# Reading a minibinder interface on PurS

The target is PurS from Synechocystis sp., a subunit of the purine biosynthesis enzyme phosphoribosylformylglycinamidine synthase. The site consists largely of loops, with adjoining helix and strand, and presents hydrophobic side chains among polar groups.

Target sequence: MADSPVRPSMSHSYHCRIYVTLRPSVLDPAGTAVQSGLQQLGYDGVSQVRIGKYIELTLEAPDEATASQQLDTMCDQLLANTVIENYCFEITALEGAVTP

The binder is an 85-residue minibinder that meets this site with two helices.

Starting sequence: SYYERERQEYLRSARRTINILERHIREVKRKLREAKEAYRNGGGESEAVRRRIRNAITILTVQIILAKRQRRYFRRVFEELRAAA

A model of the two together, with the target as the first chain:
Amino acid sequence: MADSPVRPSMSHSYHCRIYVTLRPSVLDPAGTAVQSGLQQLGYDGVSQVRIGKYIELTLEAPDEATASQQLDTMCDQLLANTVIENYCFEITALEGAVTP
Amino acid sequence: SYYERERQEYLRSARRTINILERHIREVKRKLREAKEAYRNGGGESEAVRRRIRNAITILTVQIILAKRQRRYFRRVFEELRAAA
Repeated sequence: MADSPVRPSMSHSYHCRIYVTLRPSVLDPAGTAVQSGLQQLGYDGVSQVRIGKYIELTLEAPDEATASQQLDTMCDQLLANTVIENYCFEITALEGAVTP
Repeated sequence: SYYERERQEYLRSARRTINILERHIREVKRKLREAKEAYRNGGGESEAVRRRIRNAITILTVQIILAKRQRRYFRRVFEELRAAA
């Protein structure tokens, strides 16, 4: 007897949002240009504009702790260059997530 | 002038970032050479160890590519700032 539709329940999908920015001591030319433009437009109270990278991905893992550890490793290995960049991320479960 | 002092600060920051990336590229290249030697020499003869060395070679290769692209970008920034004088 075969149950045709089988939902996998041994791992879960996680939506990951990763934020990568240049370290504070590293010049951010795009941020500097935007800051200057805003100030020329009259927004004199704007300073320290930083423009980074936003990365989204889906990661399959058995639980959130494993997903977080894997994502941290991926950021350190490939998604960011930590000699000049900082990163942080947010993880949201997709399967079995509680709706608001 | 005020703008010239700001431009000189930006030039110094860009040069500093380029130097950081150059040092990083040299270090990663050294690690890559060492990993390739270990793989060729059969060091760590277990299949698991050999797989980890292969993975390290892949990661180090991509890290060099990424760092070189970042260095190229900041070199372009440096040249643009210098030319604006």

All structures and binding effects here, however plausible, are computed predictions rather than measurements. Each mutant is compared with the parent sequence, meaning the best design so far.

## Helix 2 beside target Leu78

Introducing L66K into the binder increases its predicted affinity. The original leucine only grazes target Leu78, whereas lysine hydrogen-bonds to that residue's backbone. Exposed backbone is polar, so this spot probably suits a polar side chain better than a hydrocarbon one. L66K enters the parent sequence.

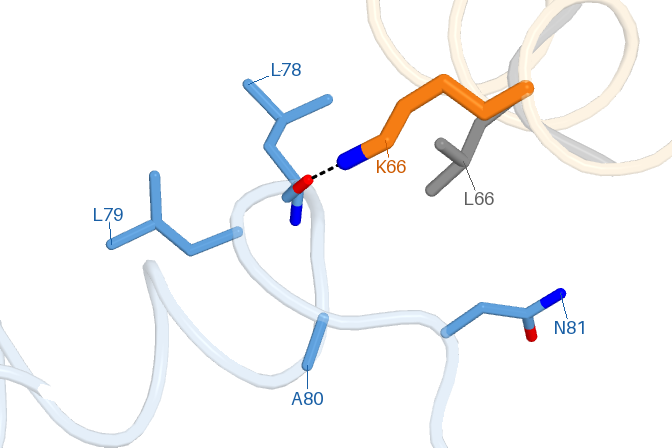
L66K beside target Leu78, Leu79, Ala80 and Asn81, with the old side chain gray, the new one orange and target residues blue. In every panel, a dashed line is a polar contact in that particular model; a bond that most other predictions lack is treated as absent in the text.

## Around target Leu27 and Gln77 to Ile84

According to the prediction, the Y10R+H24K mutant binds about as well as the parent sequence. On binder helix 1, Arg10 keeps tyrosine's contact with target Leu27 but loses Thr32, while Lys24 rests against target Val83 as histidine does. Their long carbon stems may stand in for the rings. Neither mutation is kept.

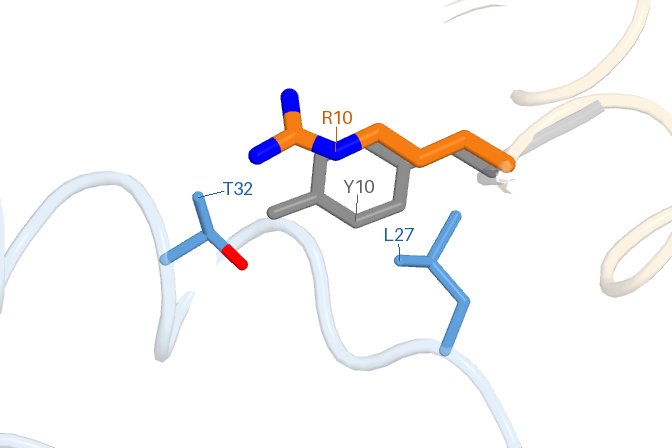
Y10R beside target Leu27 and Thr32.

For Y10F+K66L, the computed verdict is greatly weakened binding. Phenylalanine preserves tyrosine's packing against target Leu27 and Thr32, but leucine gives up the backbone hydrogen bond to target Leu78. The reversal at binder position 66 likely contributes, although removing the tyrosine hydroxyl may also have a cost.

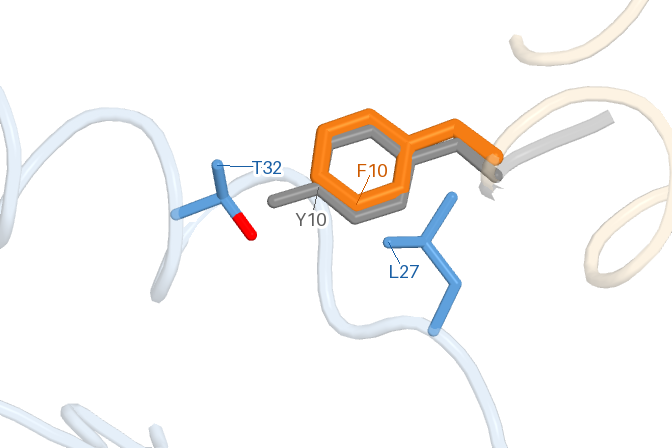
Y10F with target Leu27 and Thr32.

According to the structural model, Q63R+A67G leaves binding essentially unaffected. On binder helix 2, arginine takes over glutamine's hydrogen bond to the backbone of target Gln77, and glycine, like alanine, hardly reaches target Asn81. One hydrogen-bond donor seems able to replace another, and the parent sequence stands.

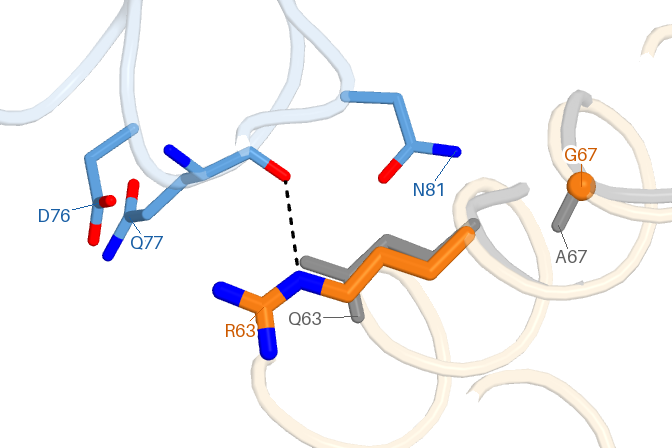
Q63R+A67G near target Asp76, Gln77 and Asn81.

L21M appears highly detrimental to predicted binding. Both side chains reach from helix 1 to target Ile84, but in the mutant, binder Gln70 loses its packing against that residue and binder Tyr10 leaves target Thr32. A new contact between binder Phe74 and target Pro29 does not compensate. Branched leucine may seat the helices in a way that flexible methionine cannot.

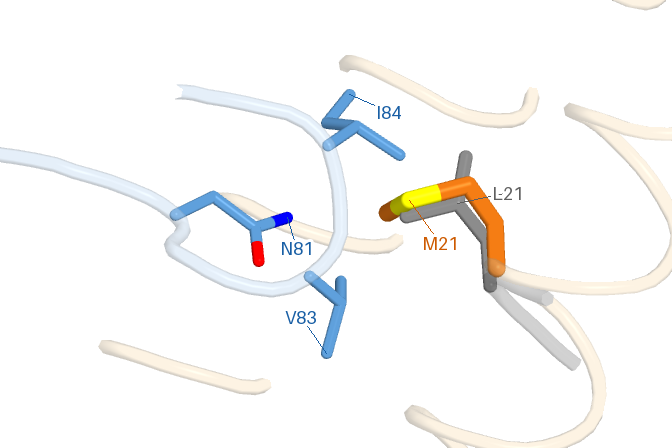
L21M beside target Asn81, Val83 and Ile84.

The K66H+R82E mutant, set against the parent sequence, is predicted to be a roughly equivalent binder. Histidine only brushes target Leu78 and loses the backbone hydrogen bond, while binder position 82, farther along helix 2, has no lasting target contact either way. That bond therefore seems dispensable here, perhaps because histidine, unlike leucine, is still polar. The parent sequence keeps Lys66 and Arg82.

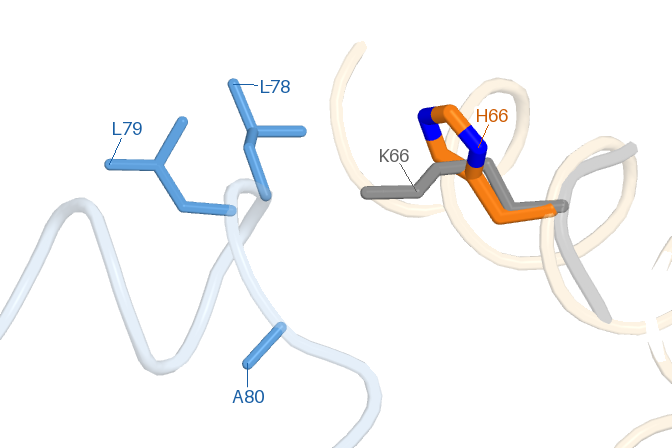
K66H beside target Leu78, Leu79 and Ala80.

## Target Leu22 to Ala30 and the neighbouring loop

Introducing F74V into the binder sharply decreases its predicted affinity. Phe74 on helix 2 lies against target Leu22 and Val26. With valine, the binder cannot be placed reliably, so there are no new contacts to interpret. Valine is probably too short to fill this hydrophobic patch.

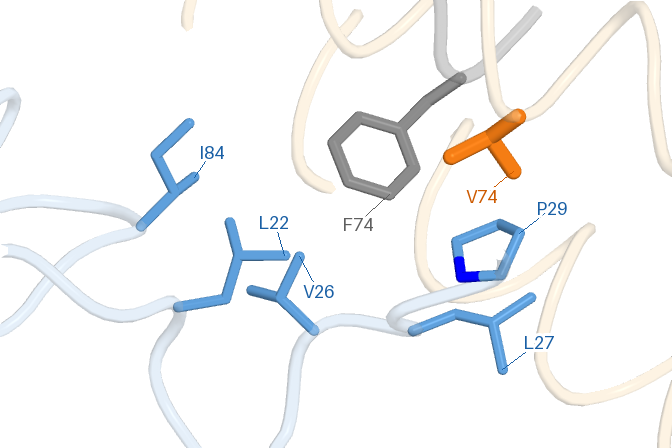
F74V with target Leu22, Val26, Leu27, Pro29 and Ile84.

The prediction has Y10E+V28I binding much like the parent sequence. Glutamate retains contact with target Leu27 but not Thr32, and binder position 28 on helix 1 makes no consistent contact before or after. Elsewhere, new hydrogen bonds to target Asn81 and the Leu79 backbone may offset lost packing on target Leu22 and Pro29. The pair is not carried forward.

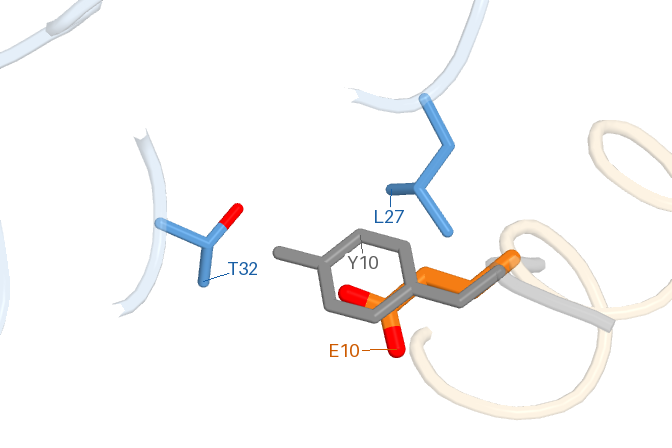
Y10E near target Leu27 and Thr32.

For H24R+K66L, the modelled result is much weaker binding than the parent sequence. Arginine maintains histidine's contact with target Val83, while leucine again forfeits the hydrogen bond to target Leu78. Both mutants that restore leucine fare badly, which casts suspicion on it without clearing the accompanying mutations.

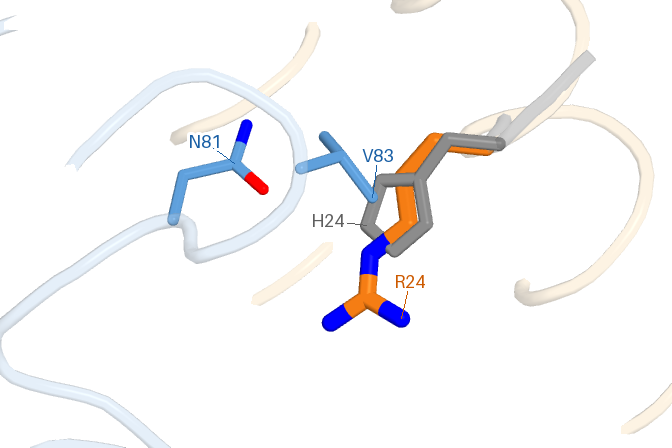
H24R beside target Asn81 and Val83.

In the structural model, F74I+V77W greatly decreases binding. Isoleucine meets target Leu27 and Pro29 instead of Leu22 and Val26. Tryptophan, a turn along helix 2, keeps valine's contact with target Pro29 and adds Leu27. Hydrogen bonds also rearrange: binder Thr17 and Tyr73 gain bonds to the target backbone, while binder Ser13 and Gln70 lose theirs to target Leu27 and Asn81, respectively. Together the mutations seem to shift the binder into a poorer fit.

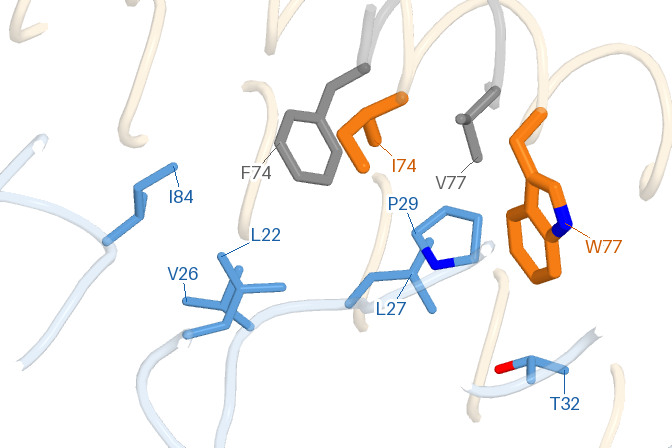
F74I+V77W with target residues including Leu22, Val26, Leu27 and Pro29.

Y73V appears inconsequential for predicted binding. Tyrosine on helix 2 leans against target Pro29, whereas valine makes no persistent contact. This ring seems far less important than its neighbour, binder Phe74, so a visible contact need not be a valuable one. Tyr73 stays in the parent sequence.

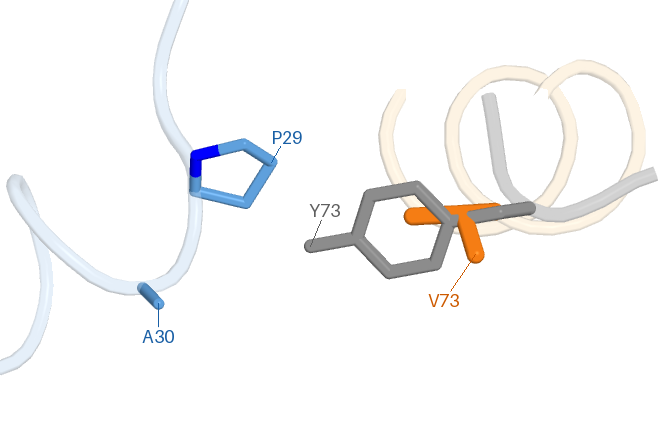
Y73V near target Pro29 and Ala30.

## Target Asn81, Glu85 and the adjacent hydrophobic patch

Set against the parent sequence, Y10E+Q70S is predicted to be a weaker binder. Gln70 on helix 2 hydrogen-bonds to target Asn81 and Glu85 and packs against Asn81 and Ile84, while serine makes only glancing contact. Binder Glu10 again keeps target Leu27 and loses Thr32. Since Y10E is tolerated alongside V28I, serine's short reach is the likelier cause.

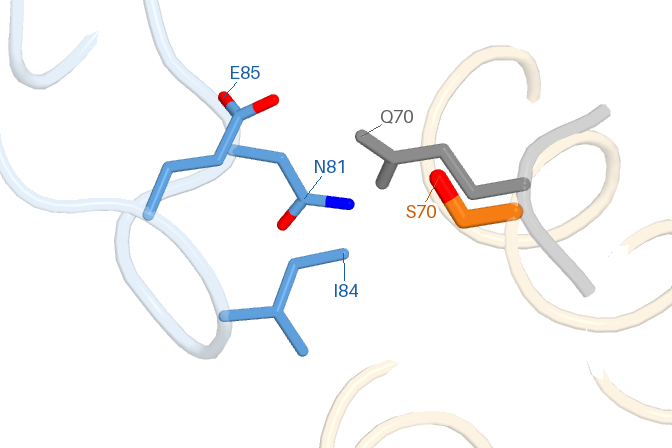
Q70S beside target Asn81, Ile84 and Glu85.

Introducing Y10R+F74W lowers the binder's computed affinity. Arginine holds target Leu27 but not Thr32, a change tolerated earlier. Tryptophan keeps phenylalanine's contacts and adds target Ile84 and a hydrogen bond to the Leu27 backbone, yet binder Gln70 loses its bond to target Glu85. The larger ring may disturb its polar neighbour at a cost that the extra contacts cannot repay.

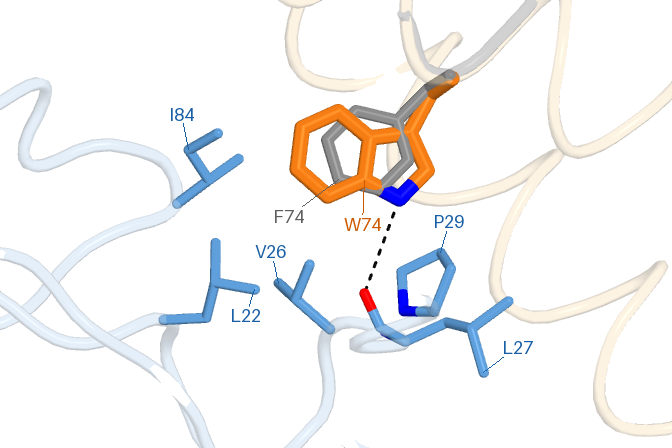
F74W among target Leu22, Val26, Leu27, Pro29 and Ile84.

According to the prediction, H24T+F74V binds far worse than the parent sequence. The original histidine covers target Val83 and the phenylalanine covers target Leu22 and Val26, but the mutant has no trustworthy bound arrangement. F74V alone does the same, so this says little about threonine.

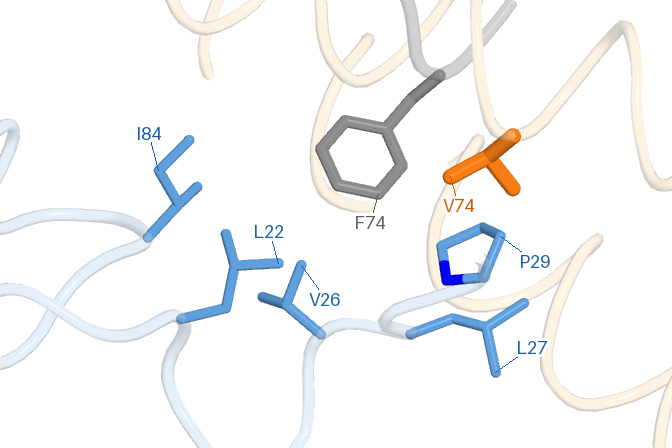
F74V near target Leu22, Val26, Leu27, Pro29 and Ile84.

## Side chains facing target Leu27, Pro29 and Val83

For Y10N+I20A, the computed verdict is slightly improved binding. Asparagine keeps the contact with target Leu27 and drops Thr32, while alanine, also on helix 1, gives up most of isoleucine's packing against target Val83. The contacts do not explain this small gain. Both mutations join the parent sequence.

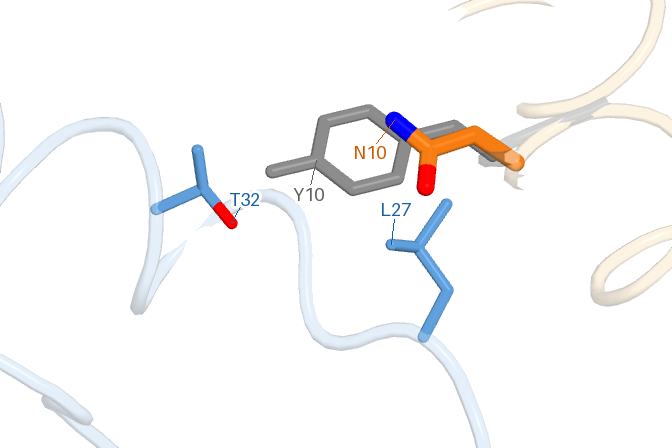
Y10N beside target Leu27 and Thr32.

According to the structural model, A14L+V77A increases binding. Leu14 on helix 1 reaches target Leu27, where alanine has no stable contact, and binder Ala77 still meets target Pro29 despite being smaller than valine. Binder Phe74 adds contacts with target Pro29 and Ile84, and binder Tyr73 hydrogen-bonds to the backbone of target Ala30, although binder Ser13 loses a backbone bond to target Ser25. Adding bulk to one helix while trimming the other may let the target settle more closely, but neither mutation is tested alone. Both are kept.

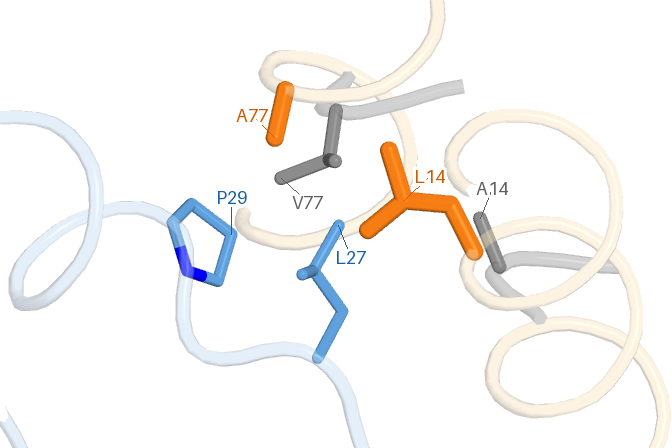
A14L+V77A with target Leu27 and Pro29.

## The whole interface

The best design carries Y10N+A14L+I20A+L66K+V77A. It is predicted to bind far better than the starting design, and its interface is modelled with confidence.

Final sequence: SYYERERQENLRSLRRTINALERHIREVKRKLREAKEAYRNGGGESEAVRRRIRNAITILTVQIIKAKRQRRYFRRAFEELRAAA

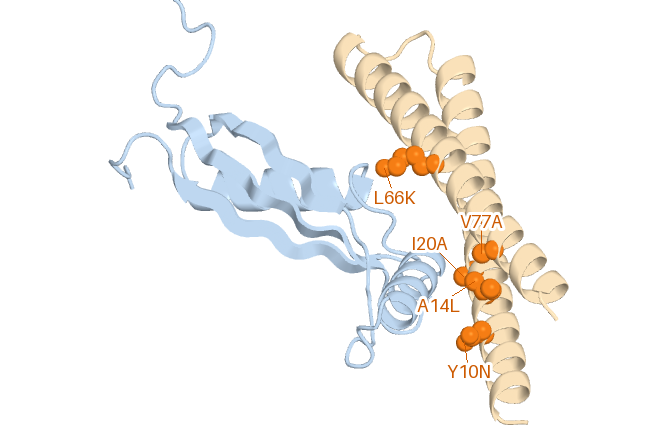
The final complex, with the target pale blue, the binder pale orange and side chains that differ from the start as orange spheres.

The predictions favor hydrophobic side chains of particular shapes: binder Phe74 against target Leu22, Val26, Pro29 and Ile84, and binder Leu21 against target Ile84. Beside them, they favor binder Gln70, long enough to hydrogen-bond to target Asn81 and Glu85, and a polar residue at binder position 66 near the backbone of target Leu78. Lysine serves there despite the nearby positive charge of target Lys53. Binder Leu14 and Ala77 are favored as a pair, while binder positions 10, 63 and 73 appear more forgiving.

In the binder, the predictions argue against Met21, Leu66 and Val74. On the less direct evidence of double mutants, they also disfavor shortening Gln70 to serine, enlarging Phe74 to tryptophan, and combining Ile74 with Trp77.